Side-chain swaps in a minibinder against a Sporomusaceae DsbA family oxidoreductase

A loop-borne tryptophan stood out at the binding site of the target, a DsbA family oxidoreductase from Sporomusaceae, near its Cys-Pro-Tyr-Cys motif. Every structure and binding outcome described here was computed, and none was measured.

Target sequence: MRRSLRVVFDFACPYCYLLWGYVQELRRTAPVQLEWLPWEINPDLTLAGKVLQPGASGVSQPDQLGASLGLVPSARTVLSNTHQALAALEFAKDHGQGDAWLDAVFPAHFVDGQDIGQLPVLLQLAQEIGFDVQELEAALQAGRYDQRLLDNEAYCQEHQIEWVPTVLWGQEKLLEGVISFSVFKDTLKTLF

Starting 64-residue binder: RRRYRFRLLGIDLDVPMQEFQYLLFMLLQQAPPEQQRRAAAELREQFPDSPDVKFFVETVAENQ

Modelled complex:
Amino acid sequence: MRRSLRVVFDFACPYCYLLWGYVQELRRTAPVQLEWLPWEINPDLTLAGKVLQPGASGVSQPDQLGASLGLVPSARTVLSNTHQALAALEFAKDHGQGDAWLDAVFPAHFVDGQDIGQLPVLLQLAQEIGFDVQELEAALQAGRYDQRLLDNEAYCQEHQIEWVPTVLWGQEKLLEGVISFSVFKDTLKTLF
Amino acid sequence: RRRYRFRLLGIDLDVPMQEFQYLLFMLLQQAPPEQQRRAAAELREQFPDSPDVKFFVETVAENQ
């Protein structure tokens, strides 16, 4: 039986976004089948998220260090809560649209600076890619996928997965953390 | 989730994993090479088992 390729990830993680970009690049020349498993990188973050602002009180510690070094803050203004975006991924998977959801949410967050913790943002993205918006909203408000997210957390704890991204081949940790594209590509070649 | 309590480039930090990744990503994108090299040396010493730090150190070395 063929083993499955899976990536443990969160939408808030910039290295997960980088890995998603690697997958898009490989897909230009070959089919790449993998499942993205939710892992909420900051489960203590409130639904409002954390505002990233240069210079003033409330400035994040990374931005304070950046300012002391003369660096420009990220265009992103909010560290988003990702719980609902990850629950919506599970909804999308049940409708055969998991990849479409990843392709909508990652750029919305990292390129467009949208707060993917906000339900109106998620529902707008869902409408743009043709989801049943009313069914998605009902599912999210009812917490329909919350148990699946908890089950993913339990799986990660059981298998000592403490980093995102983590690439799994079957139950084996193939890659832990972010890597170069060439290493990612070469690693995947060893599987086929 | 991990919290990171450390000193980097003379500044004390106490951040969750999400902000730690953000900091490393910002340093790779924007910091001058000398500050990247100093940060890499300090981070390697403090977090030898972190894949995020390993990637940071390797990327800084490749950009020399």

Each trial swapped one or two binder residues in the baseline, the best design up to that point.

Trial 1. With lysine in place of Tyr22 and leucine in place of Pro32, predicted binding was far weaker than for the baseline. No reliable binding mode emerged. Tyr22, in the binder's first helix, had rested against target Leu52 and Pro62 and hydrogen-bonded to Asp63, while Pro32, in a loop, only grazed target Leu71. Losing the aromatic ring was a plausible cause, but the swaps were not separated.

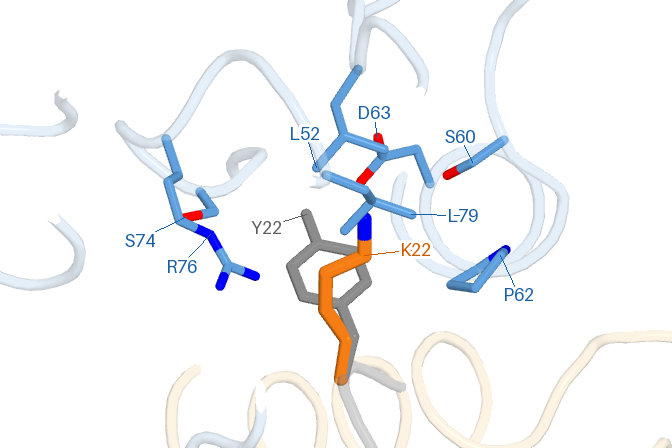
Lysine in place of Tyr22, overlaid on the earlier pose near target Leu52, Pro62 and Asp63, with the old side chain gray, the new one orange and target residues blue. Dashes in these pictures mark polar contacts in a single prediction; the description keeps to bonds found in a majority of the models.

Trial 2. The change to glutamate in place of Asp12 was predicted to help binding. Both acids, on the binder's second strand, only brushed target Gln61, and binder Gln21 and Gln30 lost hydrogen bonds to the target backbone. The contacts did not explain the gain. Glu12 entered the baseline.

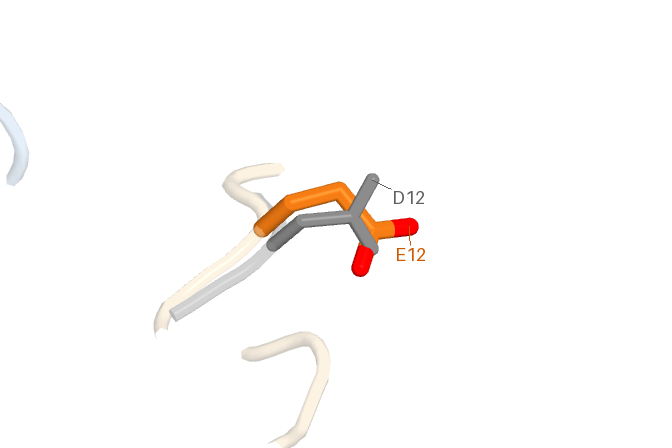
Glutamate in place of Asp12, with no target residue near enough to draw.

Trial 3. For tyrosine in place of Val15 together with aspartate in place of Glu19, the computed verdict was strongly detrimental. The binder had no dependable placement. Val15, on the second strand, had contacted target Gln61 and Pro62, and Glu19, in the first helix, had formed a salt bridge with target Lys50. The shorter acid may have fallen short of the lysine, or the bulky ring may have crowded the interface.

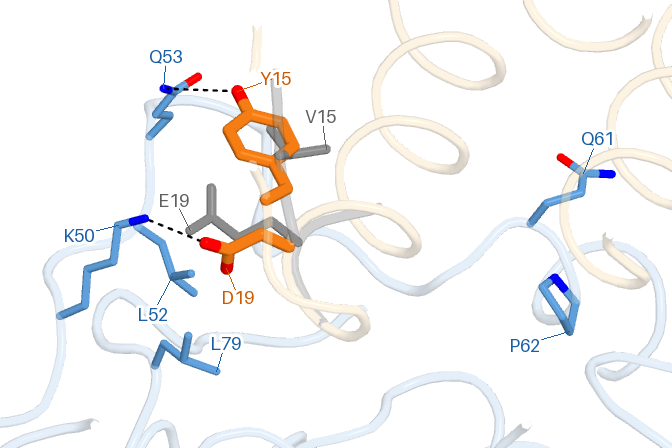
Tyrosine in place of Val15 and aspartate in place of Glu19, with target Lys50, Gln61, Pro62 and Leu79.

Trial 4. With histidine in place of Arg1 and glutamate in place of Arg2, the predicted binding outlook was sharply negative. In the binder's N-terminal loop, Arg1 had lain against target Trp39, Ile41 and Pro43, hydrogen-bonded to the Glu40 backbone and paired with Glu153. Arg2 had contacted target Glu162 and Trp163. Neither replacement held a steady contact, and the binder shifted. Removing positive charge and adding an acid probably suited this acidic patch poorly.

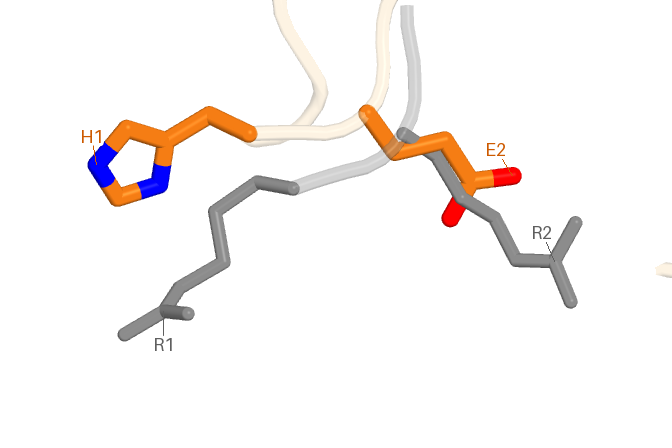
Histidine in place of Arg1 and glutamate in place of Arg2, with the old binder overlaid on the new pose and no target residue near enough to draw.

Trial 5. Methionine in place of Phe55 was expected to lower affinity greatly. From the binder's third helix, Phe55 had nestled against target Tyr15, Leu18, Val178 and Ile179, whereas the variant could not be placed with confidence. Methionine is also hydrophobic, so this patch seemed to need the broad, rigid face of a ring.

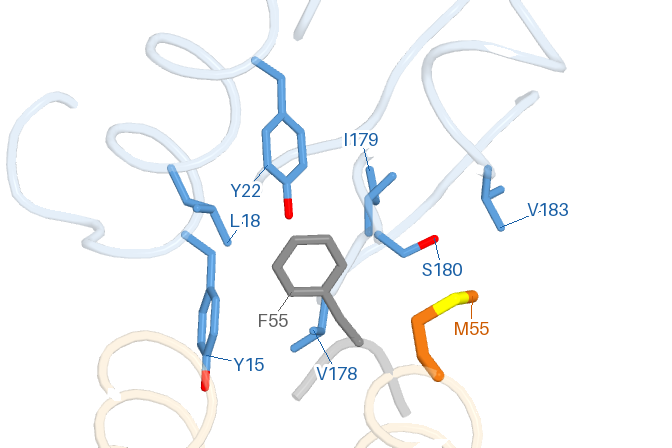
Methionine in place of Phe55, with target Tyr15, Leu18, Val178 and Ile179.

Trial 6. With phenylalanine in place of Leu9 and glutamate in place of Leu27, modelled binding was stronger than for the baseline. The loop residue Phe9 kept leucine's contact with target Leu69 and added Ser68. In the first helix, Leu27 had scarcely reached Leu69, whereas Glu27 hydrogen-bonded to target Ser57 and the Gly58 backbone. Elsewhere, binder Asp14 and Val15 let go of target Gln61, and binder Gln18 gained target Ala12. The larger ring, the new polar contacts or both may have helped, and both swaps were kept.

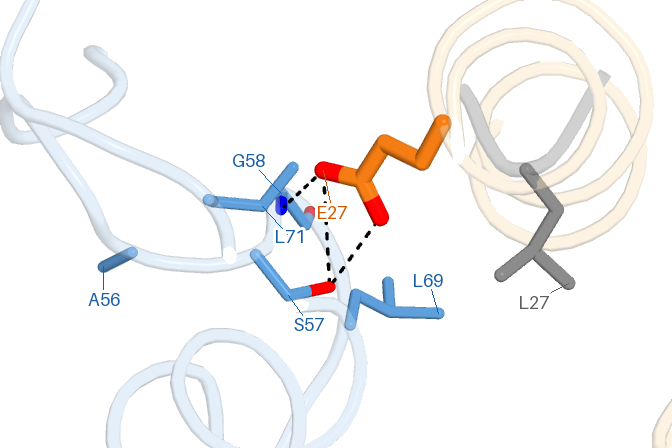
Glutamate in place of Leu27, with the old binder overlaid on the new pose near target Ser57, Gly58 and Leu69.

Trial 7. The change to tyrosine in place of Asp52 helped predicted binding. Asp52, in the third helix, had leaned only on target Tyr15. Tyrosine kept that contact, reached target Trp163 and hydrogen-bonded to the Val164 backbone, although binder Phe55 lost target Ile179. A ring with a polar tip appeared well matched to two aromatic neighbours and an available backbone group. Tyr52 joined the baseline.

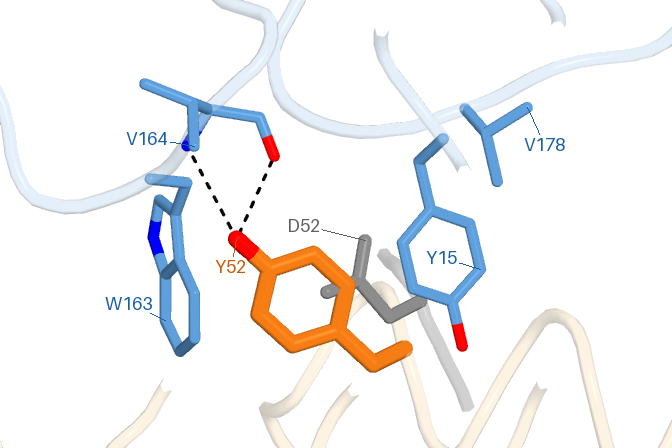
Tyrosine in place of Asp52, with target Tyr15, Trp163 and Val164.

Trial 8. Serine in place of Leu24 was computed to be strongly detrimental. No convincing complex formed, although Leu24, in the first helix, had only skimmed target Tyr15. So light a contact did not account for the loss. The leucine may have supported the binder's own fold, which a small polar residue would do poorly.

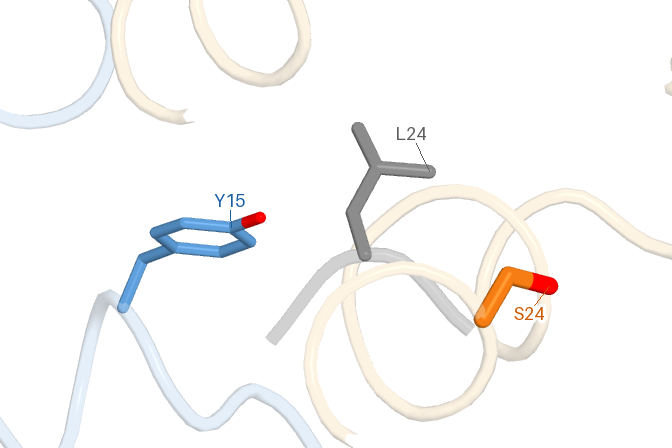
Serine in place of Leu24, overlaid on the earlier pose beside target Tyr15.

Trial 9. For glutamate in place of Gln18, the modelled outlook was neutral. This first-helix position kept its contact with target Ile41 and its hydrogen bond to Asn42. It gained target Leu79 but gave up Ala12 and a hydrogen bond to the Ser80 backbone. The similar shape apparently preserved enough of the fit, and the baseline retained Gln18.

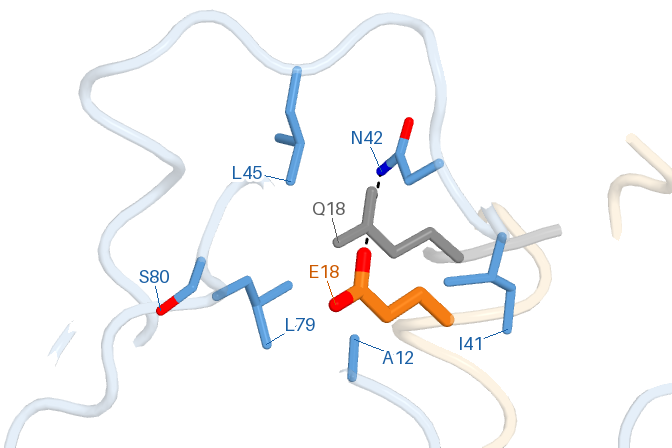
Glutamate in place of Gln18, with target Ala12, Ile41, Asn42, Leu79 and Ser80.

Trial 10. Leucine in place of Val15 was expected to leave affinity about the same. By this stage the valine had no steady partner on the target. The longer leucine reached target Val59, but this probably peripheral contact brought no clear benefit, and the swap was not kept.

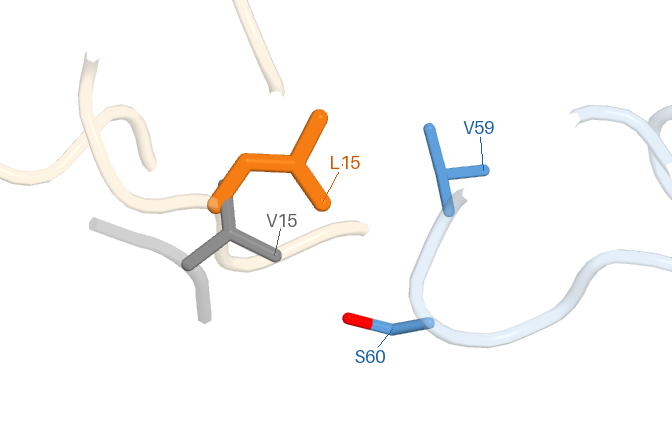
Leucine in place of Val15, with target Val59 and Ser60.

Trial 11. With leucine in place of Tyr52, predicted binding was much weaker than for the baseline. Tyrosine had spanned target Tyr15 and Trp163 and bonded to the Val164 backbone, while the leucine variant had no trustworthy pose. Even the original aspartate had supported one, suggesting that the position needed a side chain able to hydrogen-bond and that hydrophobic bulk alone was insufficient.

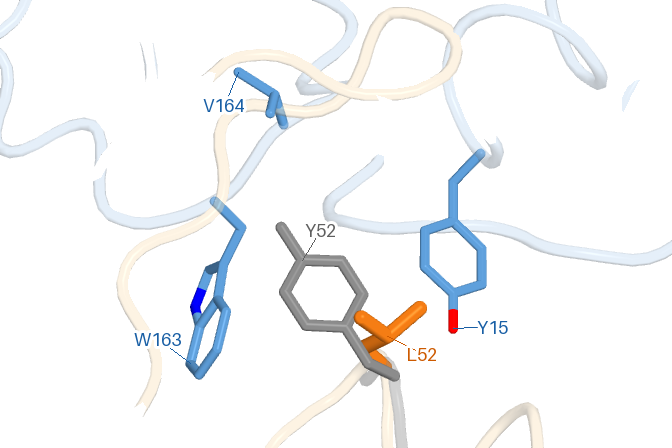
Leucine in place of Tyr52, overlaid on the earlier pose near target Tyr15, Trp163 and Val164.

Trial 12. The change to leucine in place of Arg1 hurt predicted binding severely. Leucine still lay against target Trp39 and Ile41, but lost Pro43, the hydrogen bond to the Glu40 backbone and the salt bridge with Glu153. Arginine's long reach and charged tip therefore seemed essential, consistent with the histidine variant in trial 4.

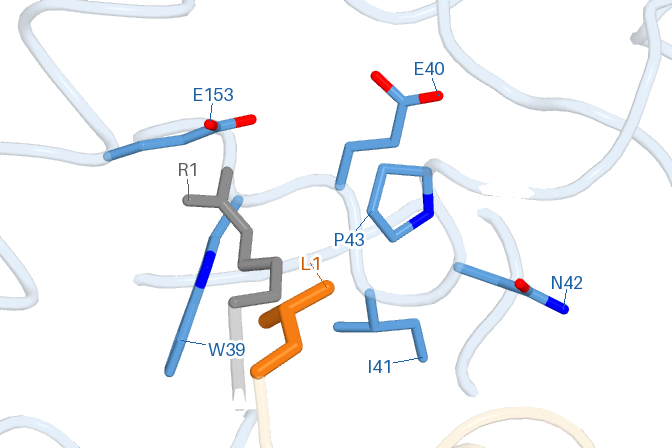
Leucine in place of Arg1, with target Trp39, Glu40, Ile41, Pro43 and Glu153.

Trial 13. The computed verdict on methionine in place of Arg2 was detrimental. Both side chains rested on target Trp163, and binder Leu8, Ile11 and Leu13 even gained contacts with target Leu69. The baseline no longer showed a salt bridge from Arg2 to target Glu162, so no lost contact explained the decline. A positive charge may still have been useful beside that acid and the tryptophan ring.

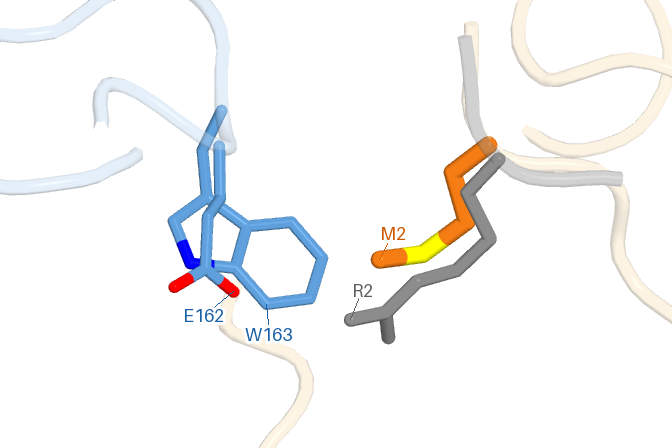
Methionine in place of Arg2, with target Glu162 and Trp163.

Trial 14. With asparagine in place of Gln36, the predicted outlook was strongly negative. The variant found no reliable position on the target, yet Gln36, in the second helix, had made no steady contact there. The interface offered no explanation, though asparagine's lower preference for helices may have unsettled the binder.

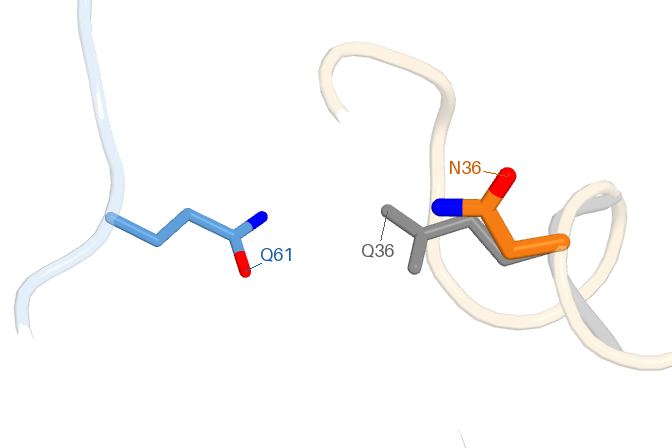
Asparagine in place of Gln36, overlaid on the earlier pose near target Gln61.

Trial 15. Glutamate in place of Gln18, combined with alanine in place of Leu28, was expected to lower affinity greatly. No credible complex resulted. Glu18 alone had been neutral on the same baseline, which pointed to Ala28 or to the combination. Leu28, in the first helix, had no steady target contact, so shortening it may have weakened the binder's internal packing.

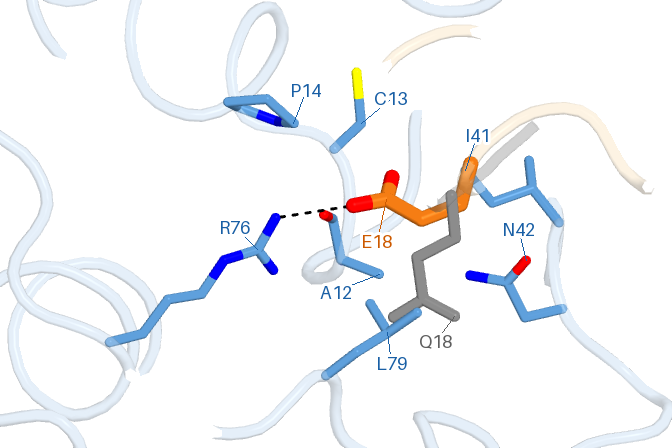
Glutamate in place of Gln18, with target Ala12, Ile41, Asn42 and Leu79.

The best design overall came from trial 7 and carried Phe9, Glu12, Glu27 and Tyr52. Its predicted binding was far better than that of the starting design, and its interface was modelled with confidence. Of the four new residues, only Tyr52 featured among the main contacts of that final model.

Final binder: RRRYRFRLFGIELDVPMQEFQYLLFMELQQAPPEQQRRAAAELREQFPDSPYVKFFVETVAENQ

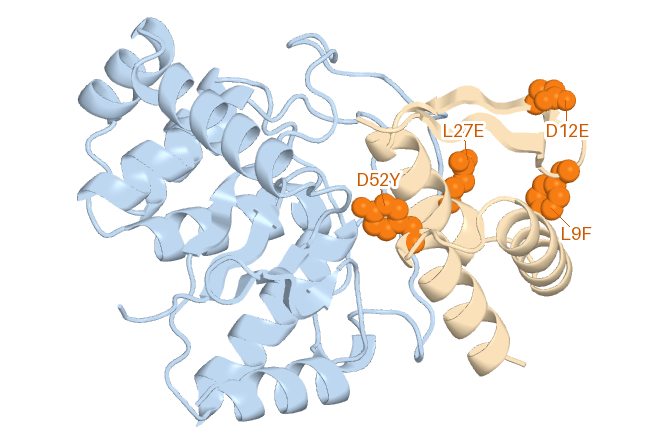
The final complex, with the target pale blue, the binder pale orange and the side chains that differ from the start shown as orange spheres.

Against this target, the predictions favored a positively charged N-terminus and aromatic rings in the third helix. Binder Arg1 lay across target Trp39 and Ile41 and paired with Glu153, while Arg2 rested on Trp163. Position 52 did best as a tyrosine, bridging target Tyr15 and Trp163 and bonding to the Val164 backbone, and position 55 as a phenylalanine against Tyr15 and Val178.

In the binder's first helix, position 18 accepted glutamine or glutamate facing target Asn42. Glu19, paired with target Lys50, and Tyr22, against Leu52 and Leu79, appeared worth keeping, although each was changed only alongside another residue. Binder Met17, Gln21, Phe25, Ser50 and Pro51 completed the interface but went untested. The predictions argued against removing either N-terminal arginine, putting aliphatic side chains at 52 or 55, or shortening Leu24, Gln36 and probably Leu28, even though these last three made little or no contact with the target.